The target was a bacterial protein containing the DNA specificity domain of a restriction-modification system.

Target sequence: MRDSDSKEILKYVEIGDVTRYGLITKFITGTIDELPTRGEYRIAEGDILMAINNSSRGTVVMTPKEFDGAICTSGFYVIRPKNADEGHLLWYTLRSEVCRKQIYYLAQTASQPELKKDGWETYFKIPFPVGKNRSQAIKESIAFQAHLSALLNADNYRWSL

The binder was a 93-residue minibinder with this starting sequence: MKTPKERLKSLYKKIMKIAKKTGLGSKKSLKEMKKSFKRALKLVEKGKDEEALKKAMKELLDKLDDLHYKRQNARLFGPGYELDEDFNVVKRK

Backbone model:
Amino acid sequence: MRDSDSKEILKYVEIGDVTRYGLITKFITGTIDELPTRGEYRIAEGDILMAINNSSRGTVVMTPKEFDGAICTSGFYVIRPKNADEGHLLWYTLRSEVCRKQIYYLAQTASQPELKKDGWETYFKIPFPVGKNRSQAIKESIAFQAHLSALLNADNYRWSL
Amino acid sequence: MKTPKERLKSLYKKIMKIAKKTGLGSKKSLKEMKKSFKRALKLVEKGKDEEALKKAMKELLDKLDDLHYKRQNARLFGPGYELDEDFNVVKRK
């Protein structure tokens, strides 16, 4: 990050700050020097954050507007979709059992040096649905996220988690 | 101000409504949610504080996610499909 960013107050999100269904429920704030990480990427609204540690939960987050410009831990693999529909497709597909099994397998081999970022890009296979299944996946992702967000924002349930 | 038990009951009612609207309203799915509610209620009755409420809310929300996750996987691949050794979706023989 440039020196011009040193006084900006940033939100910082870790793996433990998100629910298994991809809702951010806590975060810390600070300048880049105060936060526990350096050189991490800024995330934007709509970015897909995929937890790549050895967690069997396979947490996937679609970055909400409130976290546009935040920082996340290097424990997330960040994908910037070309548009909102692609983002929803990614969120829906990456949560699948097929993708969770791959995350579990690849995370178990984390002690092998060649399976960091390059391993994910080489060996991780995303079986995207096609045709009407693609349209249905996008529609379901939009609906679930909207209903879940409305539910959890009511009475501040989101931040009580 | 609502008690933790009252907050949990309110959350459960909202979850049940959403489950019906999102295709999780099958008799089996609603029964599983009711069982999860009974477990969550025991957590709140035992602790009666905000930490107990947090655990109880987590119980309910994790069950909702489990049910959605199962439906999601069933729709992605459907009955009669499986994965081959290379993670391709193929028709079950």
């Amino acid at each position: 990050m440039r020196d011009s960013d040193s006084k900006e107050i940033l939100k910082y999100v870790e793996i433990g700050d998100v629910t298994r269904y991809g809702l951010i429920t806590k975060f810390i704030t600070g300048t880049i020097d105060e936060l526990p990480t350096r050189g991490e990427y800024r995330i934007a609204e709509g970015d897909i954050l995929m937890a790549i540690n050895n967690s069997s939960r396979g947490t996937v987050v679609m970055t909400p507007k409130e976290f546009d410009g935040a920082i996340c831990t290097s424990g997330f693999y960040v994908i910037r979709p070309k548009n909102a529909d692609e983002g929803h497709l990614l969120w829906y597909t990456l949560r699948s059992e097929v993708c969770r099994k791959q995350i579990y397998y690849l995370a178990q081999t984390a002690s092998q040096p060649e399976l960091k970022k390059d391993g994910w890009e080489t060996y991780f296979k995303i079986p995207f649905p096609v045709g009407k299944n693609r349209s249905q996946a996008i529609k379901e992702s939009i609906a679930f996220q909207a209903h879940l967000s409305a539910l959890l924002n009511a009475d501040n349930y989101r931040w009580s988690l | 101000m609502k008690t933790p038990k009252e907050r949990l009951k309110s959350l459960y009612k909202k979850i049940m409504k959403i489950a019906k609207k999102t295709g999780l309203g099958s008799k089996k799915s609603l029964k599983e949610m009711k069982k999860s509610f009974k477990r969550a209620l025991k957590l709140v009755e035992k602790g009666k504080d905000e930490e107990a409420l947090k655990k109880a809310m987590k119980e309910l929300l994790d069950k909702l996610d489990d049910l959605h996750y199962k439906r999601q996987n069933a729709r992605l691949f459907g009955p009669g499909y499986e994965l081959d050794e290379d993670f391709n979706v193929v028709k079950r023989k």

The site combined a largely nonpolar stretch of the target (Tyr21, Phe144, Leu148, Leu151, Leu152, Tyr157), a charged region (Arg20, Arg95, Glu97, Arg100, Glu140) and a patch around Tyr92, Val98 and Pro129. The binder met it mainly through its first and third helices. All structures and binding effects here were computed and would need experimental confirmation. Each step was compared with the parent sequence, the best design up to that point.

## Step 1: I18S

Ile18, in the binder's first helix, lay against target His147 and Leu151. Predicted affinity after I18S was reduced, and no reliable pose emerged. Serine was probably too small and polar to cover this surface.

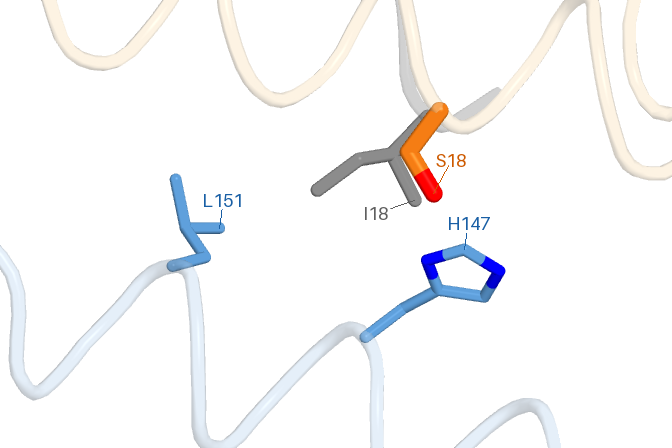
I18S overlaid on the parent's pose beside target His147 and Leu151, with the old side chain gray, the new one orange and target residues blue. Here and below, any dashes link polar atoms that lie close in one sampled model; the text goes by what most predictions agree on, which may be fewer bonds.

## Step 2: I15M

Binder Ile15, in the same helix, only grazed target Leu151. With I15M, affinity was expected to fall. The variant could not be placed with confidence, and so marginal a contact did not explain the loss.

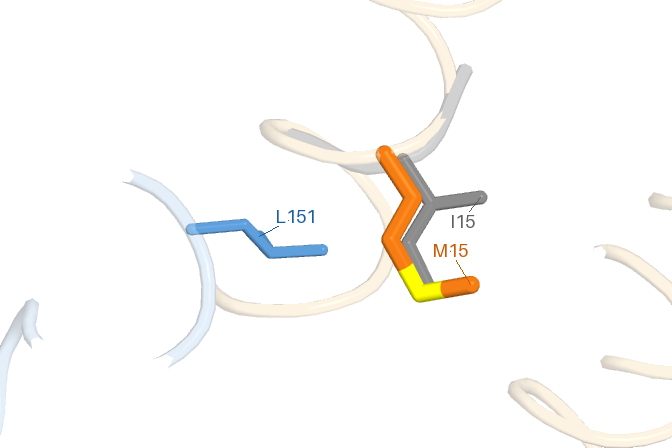
I15M overlaid on the parent's pose near target Leu151.

## Step 3: L11I+D66R+L76Y+F77K

Binder Leu11 rested on target Leu151 and Tyr157. In the third helix, Asp66 paired with target Arg20, Leu76 met target Tyr92 and Pro129, and Phe77 covered target Val98. With all four substitutions, the binder was predicted to grip worse, and its pose was uncertain. Charge reversal opposite Arg20 or a lysine facing Val98 could have contributed.

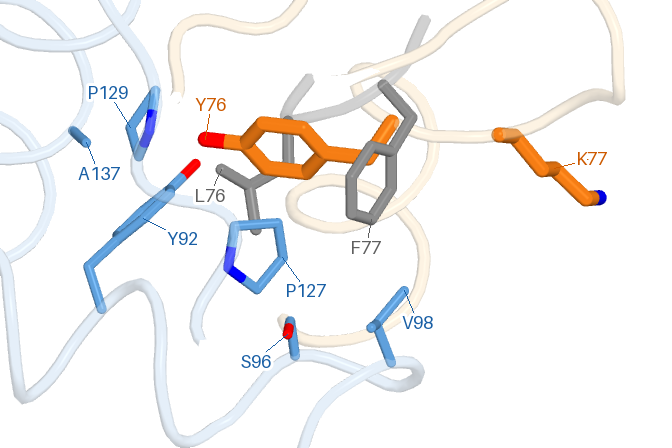
L76Y and F77K overlaid on the parent's pose near target Tyr92, Val98 and Pro129.

## Step 4: L11I+D62E+N73H+L83A

Besides Leu11, this step altered binder Asp62, which touched target Arg20; Asn73, which hydrogen-bonded to the backbone of target Glu97; and Leu83, a strand residue against target Val98. The complex was predicted to form less readily and had no dependable geometry. Lost packing or hydrogen bonding was plausible, but neither was isolated.

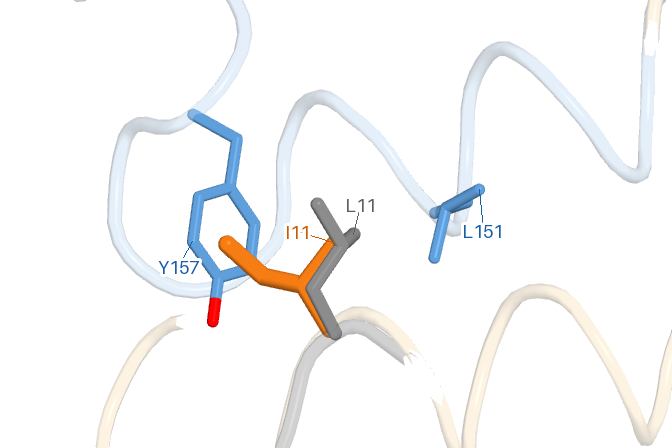
L11I overlaid on the parent's pose beside target Leu151 and Tyr157.

## Step 5: K14I+K58V+Q72L+N73R

Binder Lys14 formed a salt bridge with target Asp155, Lys58 brushed target Leu161, and Gln72 and Asn73 hydrogen-bonded to target Arg95 and Glu97, respectively. Predicted affinity after these substitutions was sharply reduced, with no trustworthy pose. Giving up several polar interactions together may have been responsible.

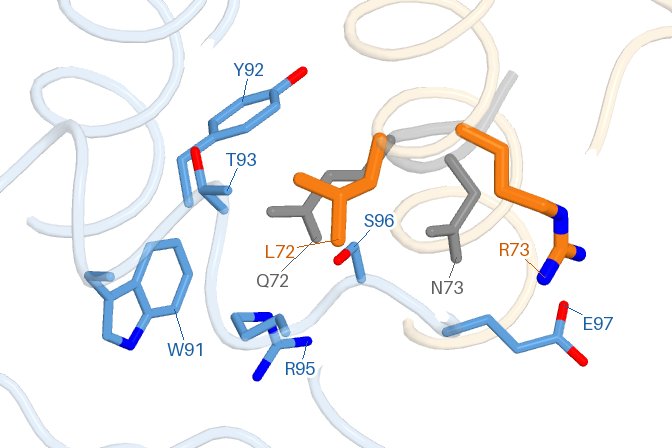
Q72L and N73R near target Tyr92, Arg95 and Glu97.

## Step 6: L61N

Leu61, in the binder's third helix, nestled against target Tyr21, Leu152 and Leu161. Should the binder carry L61N, the prediction ran, its affinity would fall steeply. No convincing pose remained, probably because these greasy surroundings offered little to compensate an amide for losing its water.

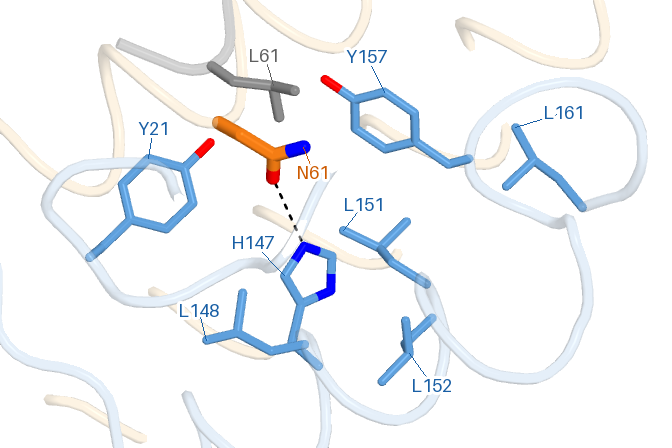
L61N among target Tyr21, Leu148, Leu152 and Leu161.

## Step 7: L76F+F77I

Binder Leu76 contacted target Tyr92 and Pro129, and Phe77 contacted target Val98. With L76F+F77I, the modelled grip was worse and the placement unresolved. Both replacements were hydrophobic, suggesting that shape mattered at one or both positions.

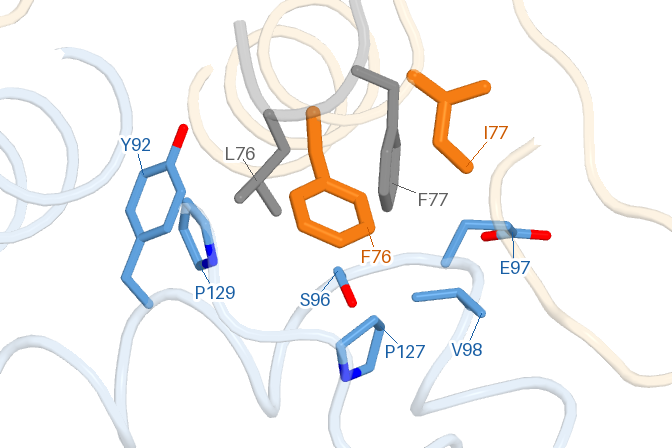
L76F and F77I near target Tyr92, Val98 and Pro129.

## Step 8: R75Y

Binder Arg75, late in the third helix, made a salt bridge with target Glu140. Upon R75Y, the complex was expected to form less readily. No firm pose was obtained, and tyrosine's lack of a positive charge was a likely cause.

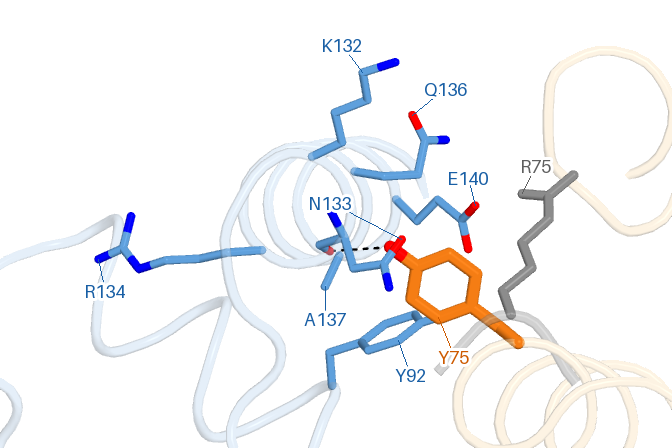
R75Y near target Gln136 and Glu140.

## Step 9: S10T+L11G+I15Q+Y69E

Binder Ser10 and Ile15 skimmed target Tyr157 and Leu151, respectively, while Leu11 lay on both. Binder Tyr69 rested along target Arg95 to Glu97 and hydrogen-bonded to target Glu97 and Arg100. Computed affinity after these substitutions was reduced, and the pose was doubtful. Glycine may have removed packing and loosened the helix, or glutamate may have repelled target Glu97.

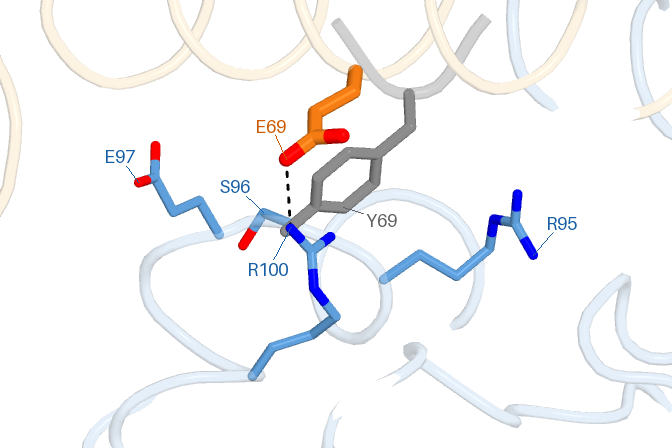
Y69E beside target Arg95, Glu97 and Arg100.

## Step 10: K58E+Y69R

Binder Lys58 made only glancing contact with target Leu161, whereas Tyr69 was hydrogen-bonded to target Glu97 and Arg100. With K58E+Y69R, affinity was predicted to rise greatly, and this variant became the parent sequence.

Binder Arg69 hydrogen-bonded to the backbones of target Arg20, Gly58 and Arg95, while Glu58 merely grazed target Thr19. Binder His68 also gained a hydrogen bond to target Arg95. Arginine can donate to several carbonyl oxygens at once, which may have outweighed repulsion from the nearby target arginines, although the two substitutions were not tested separately.

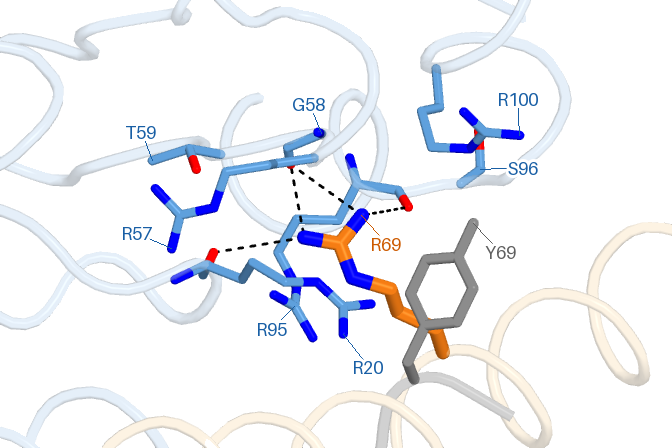
Y69R among target Arg20, Gly58, Arg95 and Arg100.

## Step 11: M57R

In the new parent, Met57 of the binder's third helix lay against target Asn156, Tyr157 and Trp159. With M57R, the binder was predicted to grip worse. The arginine touched target Thr25 and Trp159 instead, and binder Arg7, Leu11 and Lys54 lost contacts with target Asn156, Tyr157 and Trp159, respectively. In this background, it seemed to unsettle packing against the target's C-terminal end.

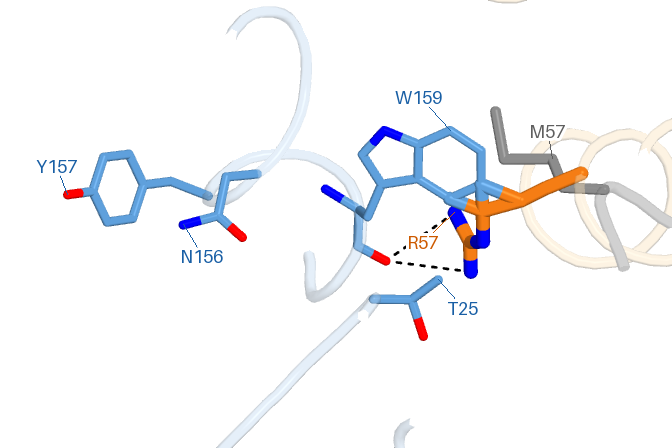
M57R near target Thr25, Asn156, Tyr157 and Trp159.

## Step 12: R7F

Arg7, early in the binder's first helix, hydrogen-bonded to the backbone of target Asn156. Upon R7F, the complex was predicted to form far less readily. The ring lay on target Asp155 and Arg158, while binder Leu11 and Met57 left target Tyr157, and binder Ile18 left target Leu151. A rigid, nonpolar ring at this polar edge probably disturbed the neighbouring packing.

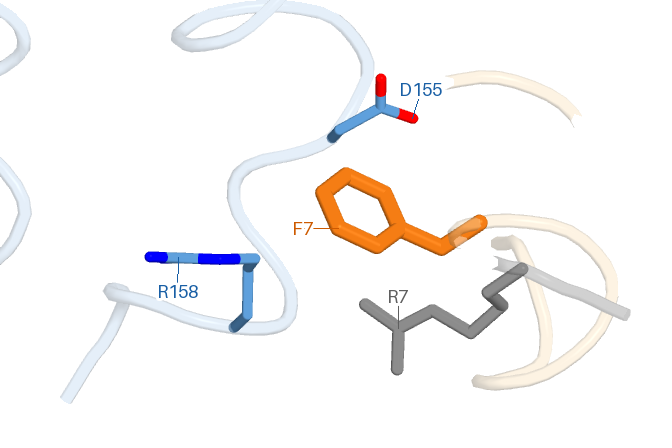
R7F near target Asp155 and Arg158, with the parent laid onto the new pose.

## Step 13: L61I

Binder Leu61 now rested on target Tyr157. Predicted affinity after L61I was improved, and the substitution was carried forward. Isoleucine met target Tyr21, and binder Leu11 and Ile15 gained contact with target Leu151, although the bond from Arg7 to target Asn156 and the contact of Leu11 with target Tyr157 disappeared. Branching closer to the backbone may have let the helices settle better while keeping the position hydrophobic.

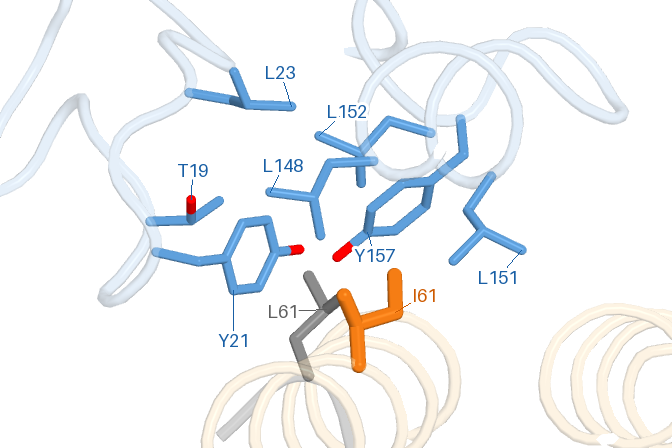
L61I among target Tyr21, Leu148, Leu151 and Tyr157.

## Step 14: I61W+H68F+R71Q+F77R

Binder Ile61 touched target Tyr21, His68 hydrogen-bonded to target Arg95 and Glu140, Arg71 paired with target Glu140, and Phe77 covered target Val98. Should the binder carry these substitutions, its affinity was expected to fall markedly.

The pose shifted. Binder Trp61 reached target Tyr21, Leu148 and Leu151, but Leu11 and Ile15 lost target Leu151. Binder Phe68 could not hydrogen-bond, Gln71 kept only a hydrogen bond to target Glu140, and Arg77 found no stable partner. Excess bulk and weakened polar pairing may both have contributed.

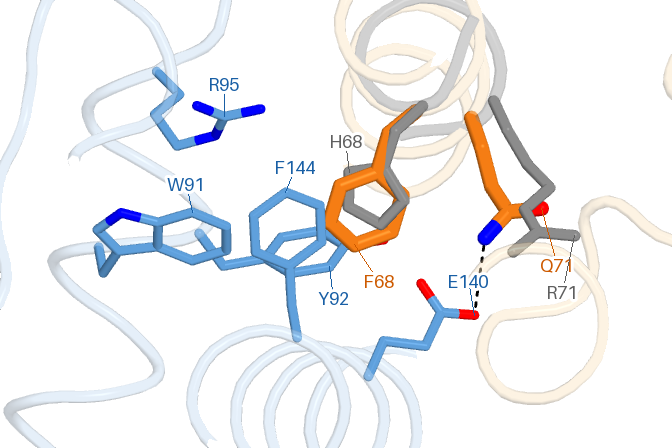
H68F and R71Q near target Arg95, Glu140 and Phe144.

## Step 15: I61L+Q72N

Binder Ile61 lay on target Tyr21, and Gln72 hydrogen-bonded to target Arg95 and the backbone of target Tyr92. With I61L+Q72N, the computed grip was worse. In a shifted pose, Leu61 met target Tyr21 and Leu152, and the shorter Asn72 kept the Tyr92 bond but lost Arg95. Undoing the gain of step 13 could have accounted for the decline, leaving the asparagine's share unclear.

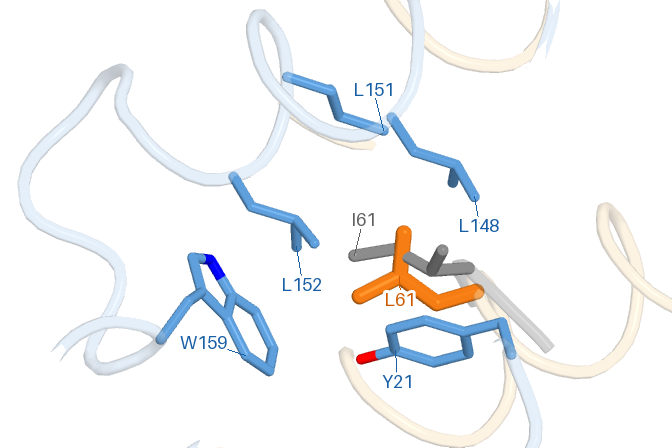
I61L near target Tyr21, Leu148 and Leu152.

## Step 16: R7K+M57R+I61M+D62N

By now binder Arg7 only brushed target Asp155 and Met57 had no consistent partner, while Ile61 and Asp62 touched target Tyr21 and Arg20, respectively. Upon these substitutions, the complex was predicted to form more readily, and all four entered the parent sequence.

Binder Met61 spanned target Tyr21, Leu148 and Leu151, Arg57 lay on target Tyr157, and Glu58 gained a hydrogen bond to target Tyr21. Lys7 and Asn62 retained their predecessors' contacts. Flexible methionine may have filled the nonpolar hollow better, though its effect was not isolated. M57R, unfavourable in step 11, was perhaps tolerated because Met57 no longer had target contacts to lose.

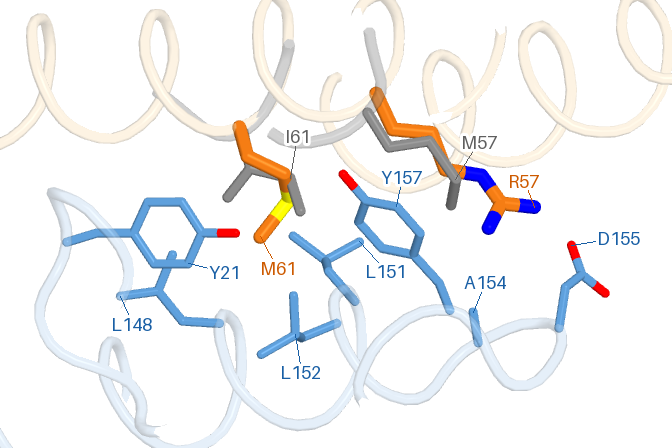
I61M and M57R near target Tyr21, Leu148, Leu151 and Tyr157.

## Step 17: E58D+Q72L

Binder Glu58 hydrogen-bonded to target Tyr21 and Tyr157, and Gln72 to the backbone of target Tyr92. Predicted affinity after E58D+Q72L was reduced. Asp58 reached only Tyr21, and Leu72 touched target Tyr92, Arg95 and Ser96 without hydrogen bonding. Binder Leu11, Lys14 and Ile15 also lost target Leu151. The shorter acid, the missing amide or both probably loosened the fit.

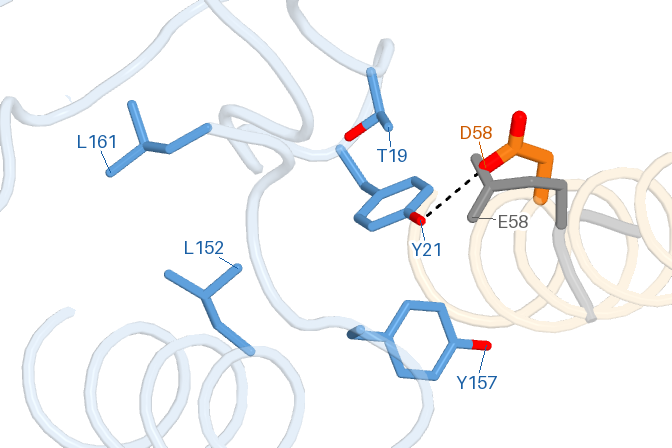
E58D near target Tyr21, Tyr157 and Leu161.

## The final design

The best design came from step 16 and carried R7K+M57R+K58E+L61M+D62N+Y69R. It had a confidently modelled interface and was predicted to bind far better than the starting design.

Final sequence: MKTPKEKLKSLYKKIMKIAKKTGLGSKKSLKEMKKSFKRALKLVEKGKDEEALKKAREELMNKLDDLHRKRQNARLFGPGYELDEDFNVVKRK

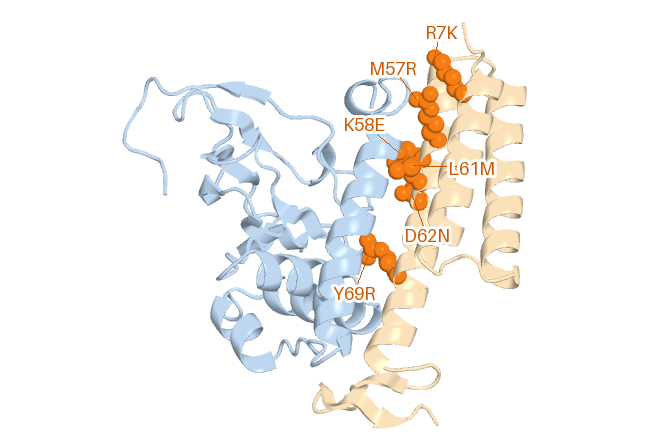
The final complex, with the target pale blue, the binder pale orange and side chains differing from the start as orange spheres.

The predictions favoured nonpolar cover for target Tyr21, Leu148 and Leu151, supplied by isoleucine or methionine at binder position 61 and supported by Leu11, Ile15 and Ile18. Binder Leu76, Phe77 and Leu83 covered target Pro129 and Val98, although changes there were only tried in combination.

Among polar groups, the favoured binder paired Arg69, bonding to the target backbone, with Glu58, long enough to reach target Tyr21 and Tyr157. It kept His68 against target Arg95, Gln72 against target Tyr92, and Arg71 and Arg75 opposite target Glu140. The predictions argued against small polar residues at binder positions 18 and 61, methionine at 15, and aromatic rings at 7 and 75, and cautioned that arginine at 57 depended on its surroundings.